# Mutating an antibody Fv against a yeast Myb-like domain

The target is the Myb-like domain of Negative RAS protein regulator protein from Saccharomyces cerevisiae.

Target sequence: SARQIRKKWKEPEDIAFITTIMNNSQLLTFVEYFKPMKNFWKKISKILFQQYGYERNSRQCHDRFKVLY

Starting Fv, with heavy (HC) and light (LC) chains each numbered sequentially: VH: QVQLVESGGGVVQPGRSLRLSCAASGFTFSDYRVHWVRQAPGKGLEWVAVIWPDGNKKYSVDSVKGRFTISRDNSKNTLFLQMNSLRAEDTAVYYCAKTIGGHGPMTTLDVWGQGTTVTVSS VL: QSVLTQPPSVSAAPGQKVTISCSGSSSNSGFSLVSWYQQLPGTAPKLLIYDNNKRPSGIPDRFSGSKSGTSTTLGITGLQTGDEADYYCGTPSEGVPGIVFGGGTKLTVL

All structures and binding outcomes here are computed predictions, untested by experiment.

## 1. HC W52Q + HC M106L

The mutant HC W52Q + HC M106L is predicted to bind more weakly than the starting design, which remains the incumbent. Originally, HC W52 lies against target G53, while HC M106 rests on target Q51 and shares a backbone hydrogen bond with it. Glycine leaves its backbone exposed to a flat ring, so losing the tryptophan may be costly. However, the mutant has no reliable pose, and either mutation could be responsible.

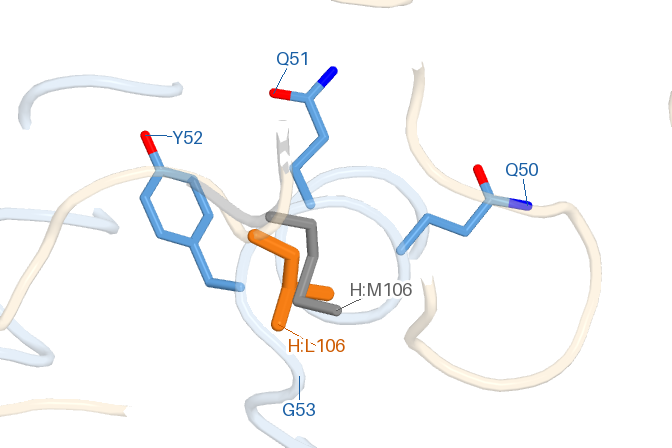
HC M106L beside target Q50, Q51, Y52 and G53, with the old side chain gray, the new one orange and target residues blue. Throughout, dashed lines are the polar contacts of just the one model drawn; the discussion ignores those that don't recur across predictions.

## 2. LC N28D + LC E94D

LC N28D + LC E94D is predicted to be tolerated, with no gain, and is not kept. In the incumbent, LC N28 contacts target K46 and hydrogen-bonds to target Q50, which LC E94 only grazes. An aspartate near a lysine could be attractive, but this mutant's placement is too uncertain to show such a pairing.

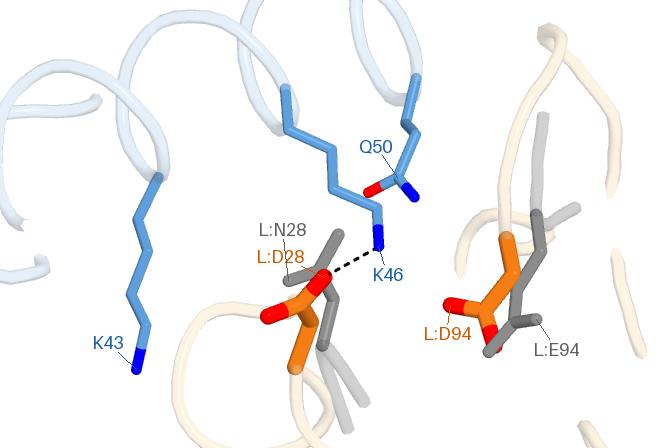
LC N28D + LC E94D with target K43, K46 and Q50.

## 3. HC P105F + LC L33I

HC P105F + LC L33I underperforms in silico and is dropped. HC P105 normally sits against target Y52, and LC L33 against the adjacent target Q51. Phenylalanine adds bulk and frees a backbone that proline restrains, while isoleucine branches closer to the main chain than leucine. Either might disturb the fit, though no dependable pose shows how.

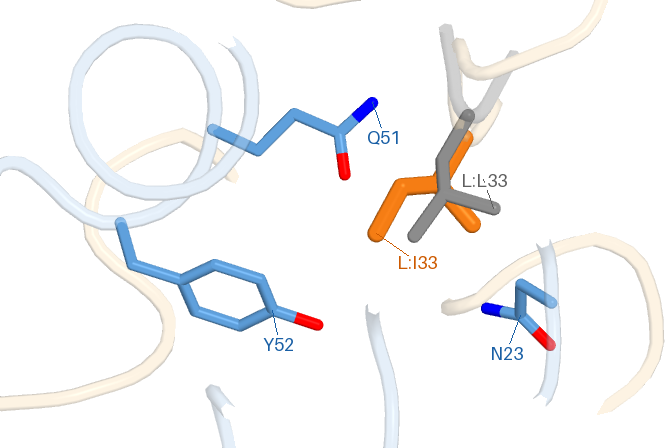
LC L33I with target N23, Q51 and Y52.

## 4. LC S27W

With LC S27W, predicted binding is essentially unchanged, so the incumbent stays. The serine in CDR-L1 only brushes target K46, whereas tryptophan lies against target K43 and K46, whose long aliphatic stems suit an aromatic face. LC E94 gains a salt bridge to target K46 and HC Y59 engages target F49 and E55, while LC N28 loses its packing with target K46. Added contacts evidently need not make a better design.

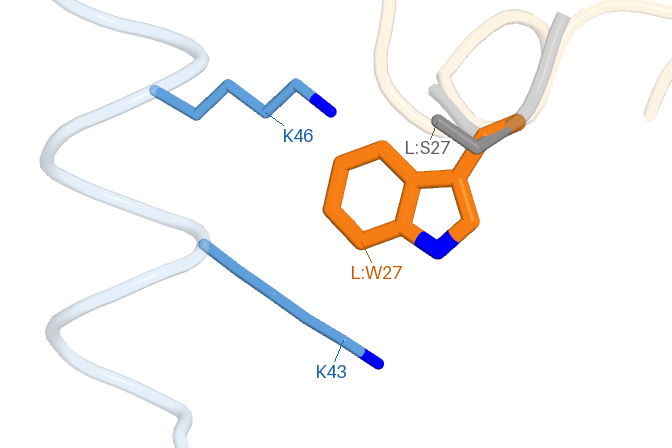
LC S27W with target K43 and K46.

## 5. HC K57D + HC P105N

The pair HC K57D + HC P105N is predicted to be damaging and is discarded. In the incumbent, HC K57 hydrogen-bonds to the backbone of target G53; aspartate is shorter and cannot replace lysine as a donor. Asparagine, meanwhile, puts a polar amide where the proline ring meets target Y52. Both are plausible costs, but the mutant cannot be placed with confidence.

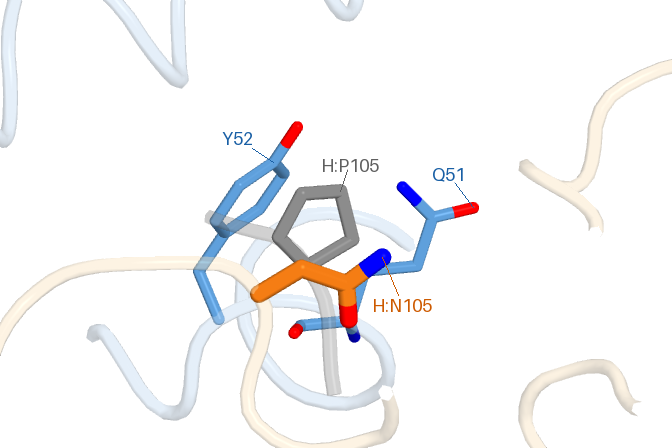
HC P105N with target Q51 and Y52.

## 6. HC H103F + LC F31R

Weaker binding is predicted for HC H103F + LC F31R, and neither mutation is kept. Beforehand, HC H103 leans on target P12, and LC F31 covers target N24, L27, K43 and I47. The mutations remove histidine's polar groups and bring a positive charge toward a partly hydrophobic patch that already holds a lysine. The new contacts are unresolved, and this mutant cannot separate the two effects.

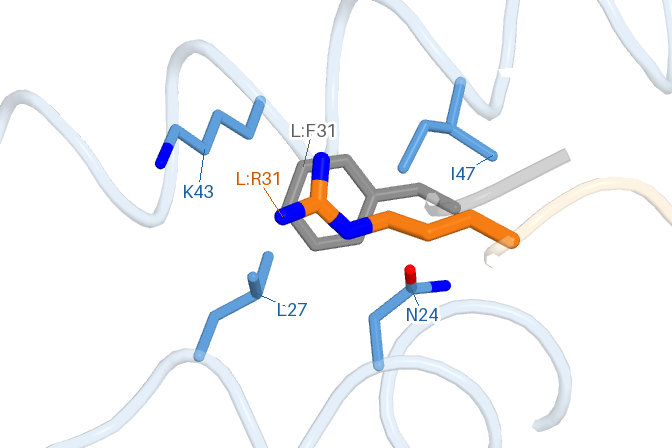
LC F31R with target N24, L27, K43 and I47.

## 7. HC R33V + HC Y59V

HC R33V + HC Y59V performs about as well as the incumbent in silico and does not replace it. HC R33 donates a hydrogen bond to the backbone of target Y52, and HC Y59 skims target F49 and E55. A valine side chain cannot make that bond, which suggests it is dispensable, although the mutant lacks a trustworthy pose.

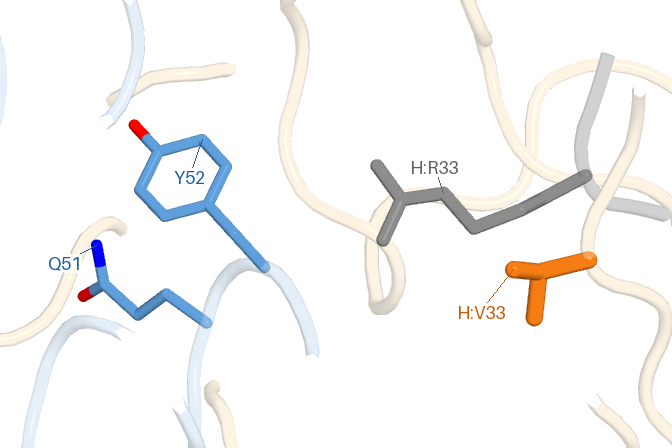
HC R33V with target Q51 and Y52.

## 8. HC Y59H

HC Y59H probably underperforms in silico, so tyrosine stays. Its contact with target F49 and E55 is light, and the position of the histidine is uncertain. A smaller side chain is an incomplete explanation, since valine is tolerated here alongside HC R33V. The contacts do not account for this result.

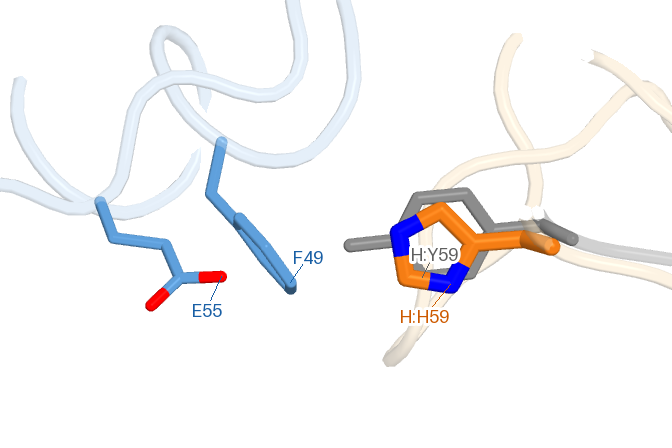
HC Y59H with target F49 and E55.

## 9. HC M106I + LC G30I

The mutant HC M106I + LC G30I is predicted to bind more tightly and becomes the incumbent. HC I106 keeps methionine's backbone hydrogen bond and packing with target Q51. LC position 30 has no consistent target contact before or after, and LC N28 loses its packing against target K46.

New contacts therefore do not explain the gain. Isoleucine is more conformationally restricted than methionine or glycine and might steady CDR-H3 or CDR-L1, but neither mutation can be credited alone.

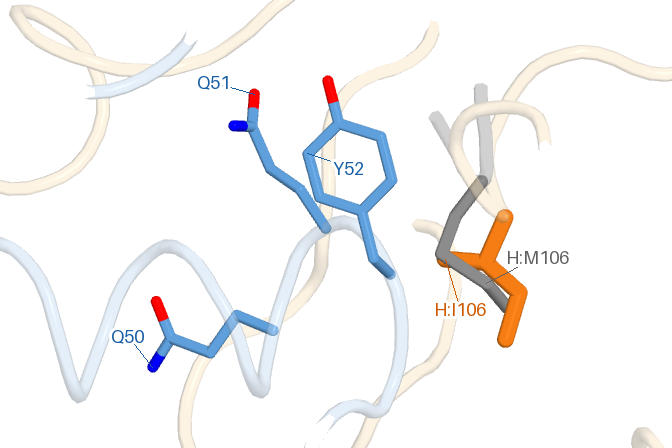
HC M106I with target Q50, Q51 and Y52.

## 10. LC F31R

On the new incumbent, LC F31R is predicted to be tolerated, without an advantage, and is not adopted. The ring's packing against target N24, L27, K43 and I47 gives way to a positive charge close to target K43. Gains elsewhere may compensate: HC P105 reaches target Q51, and LC N28 hydrogen-bonds to target K43. This casts some suspicion on HC H103F in mutant 6, although the backgrounds differ.

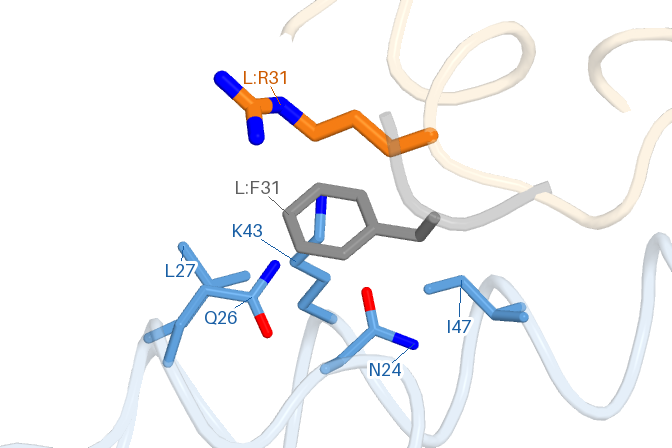
LC F31R with target N24, Q26, L27, K43 and I47.

## 11. LC F31G

LC F31G slightly outperforms the incumbent in silico and is carried forward. In place of phenylalanine's packing, glycine makes only glancing contact with target N23, N24, I47 and Q51, and HC I106 loses its packing on target Q51. These losses do not explain an improvement. Phenylalanine and arginine are both large and fare alike, so removing bulk or freeing the backbone may let CDR-L1 settle a little more comfortably.

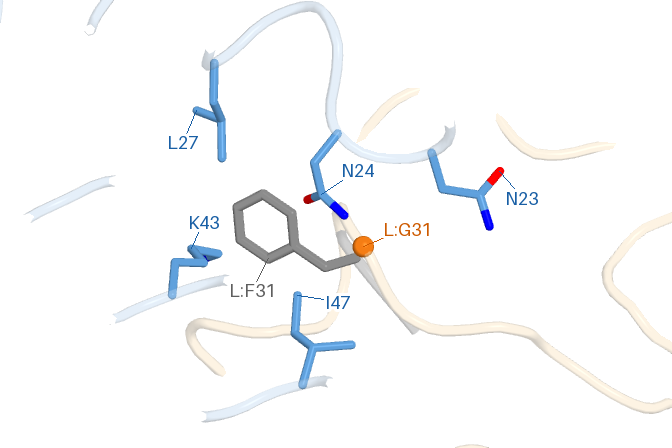
LC F31G with target N23, N24, L27, K43 and I47.

## 12. LC N28D + LC S32K

LC N28D + LC S32K is predicted to be advantageous and gives the next incumbent. Where LC S32 scarcely reaches target Q51, lysine lies along target I47 and hydrogen-bonds to target Q50. Its hydrocarbon stem and polar tip suit this mixed helical surface. LC N28 has no stable contact by now, and the aspartate lightly touches the oppositely charged target K46.

Elsewhere, HC P105 and HC I106 gain packing against target Q51, while HC R33 loses its bond to the backbone of target Y52. The lysine has the more visible role, but its effect is not isolated from the aspartate's.

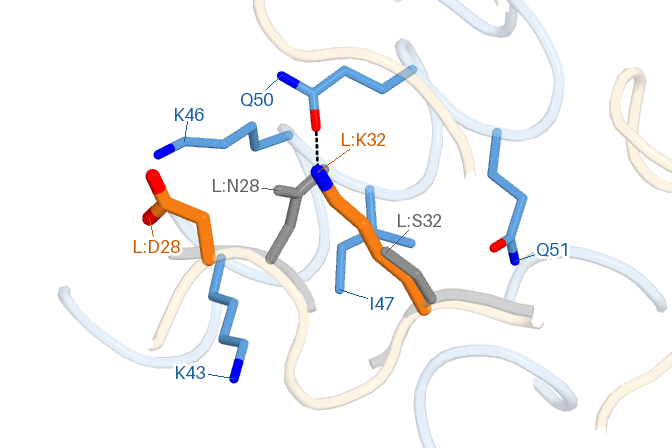
LC N28D + LC S32K with target K43, K46, I47, Q50 and Q51.

## 13. HC I106Q

HC I106Q is predicted to bind far more weakly and is rejected. The incumbent's isoleucine nestles against target Q51 and Y52 and forms a backbone hydrogen bond with the former. With glutamine, no convincing pose emerges. Glutamine has the same backbone groups, so the likely problem is its polar side chain, in a place where nonpolar methionine and isoleucine both support that bond.

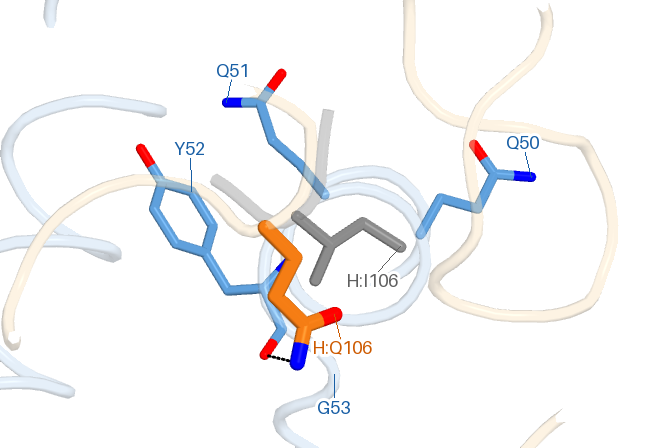
HC I106Q with target Q50, Q51, Y52 and G53.

## 14. HC P105F

HC P105F underperforms by a wide margin in silico, and proline is retained. Proline fits against target Q51 and Y52, whereas phenylalanine meets target I21, L28 and F65 in a different binding pose. These new hydrophobic contacts apparently cannot replace the original fit. Mutants 3 and 5 also lose this proline and fare worse, consistent with a need for its compact, rigid ring.

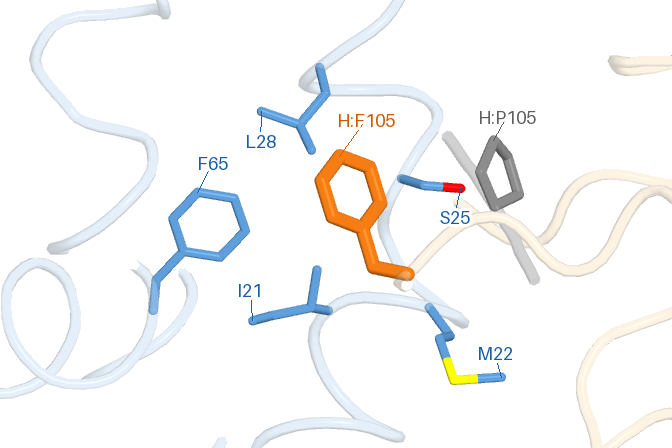
HC P105F with target I21, M22, S25, L28 and F65, the old binder laid onto the new pose.

## 15. HC R33Q + HC H103W

The prediction for HC R33Q + HC H103W is that it is probably damaging, so the incumbent stands. Glutamine loses arginine's faint contact with target Y52, while tryptophan extends histidine's contact with target P12 to target E11 and I15. HC K57 trades its bond to the backbone of target G53 for a salt bridge with target E55, and HC I106 loses packing on target Q51. LC S27 and LC G31 gain backbone hydrogen bonds to target K43 and N24, respectively. Gains at the rim may come at the expense of the center.

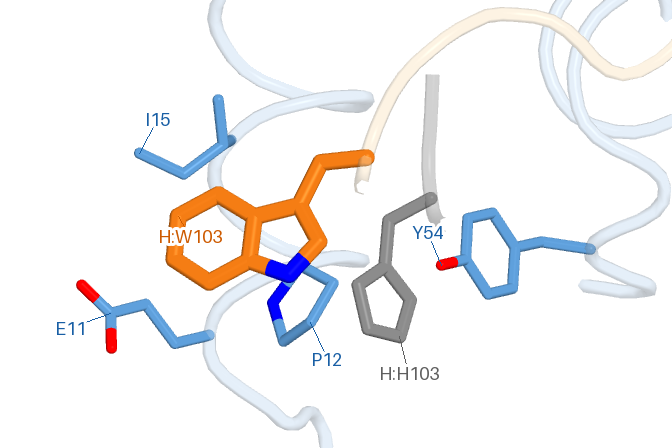
HC H103W with target E11, P12, I15 and Y54.

## The final design and what the target wants

The best design is mutant 12, which carries HC M106I + LC N28D + LC G30I + LC F31G + LC S32K. It is predicted to bind far more tightly than the start, with moderate confidence in the modelled interface.

Final sequence: VH: QVQLVESGGGVVQPGRSLRLSCAASGFTFSDYRVHWVRQAPGKGLEWVAVIWPDGNKKYSVDSVKGRFTISRDNSKNTLFLQMNSLRAEDTAVYYCAKTIGGHGPITTLDVWGQGTTVTVSS VL: QSVLTQPPSVSAAPGQKVTISCSGSSSDSIGKLVSWYQQLPGTAPKLLIYDNNKRPSGIPDRFSGSKSGTSTTLGITGLQTGDEADYYCGTPSEGVPGIVFGGGTKLTVL

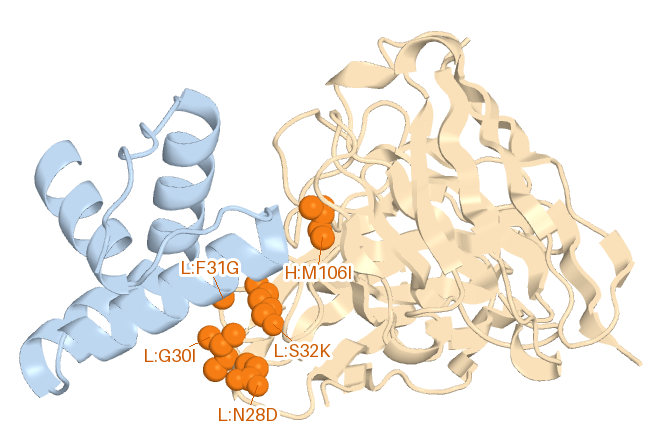
The final complex, with the target pale blue, the binder pale orange and side chains that differ from the start as orange spheres.

The predictions favor a close fit around target F49 to G53, where a helix ends in a loop. In CDR-H3, they favor proline at HC 105 and nonpolar isoleucine at HC 106, both against target Q51 and Y52. LC L33, LC P92, LC P97 and HC Y59 add aliphatic or aromatic packing along target F49 to Q51. The ring of HC W52 and the donor of HC K57 meet target G53, and HC H103 rests on target P12, though these are only ever mutated in pairs.

In CDR-L1, the favored combination is aspartate at LC 28, isoleucine at LC 30, glycine at LC 31 and a lysine at LC 32 that spans target I47 and Q50.

The predictions argue most strongly against a bulky aromatic at HC 105 and a polar amide at HC 106. Mutants that add tryptophan at the rim, at LC 27 or HC 103, gain contacts without any predicted benefit.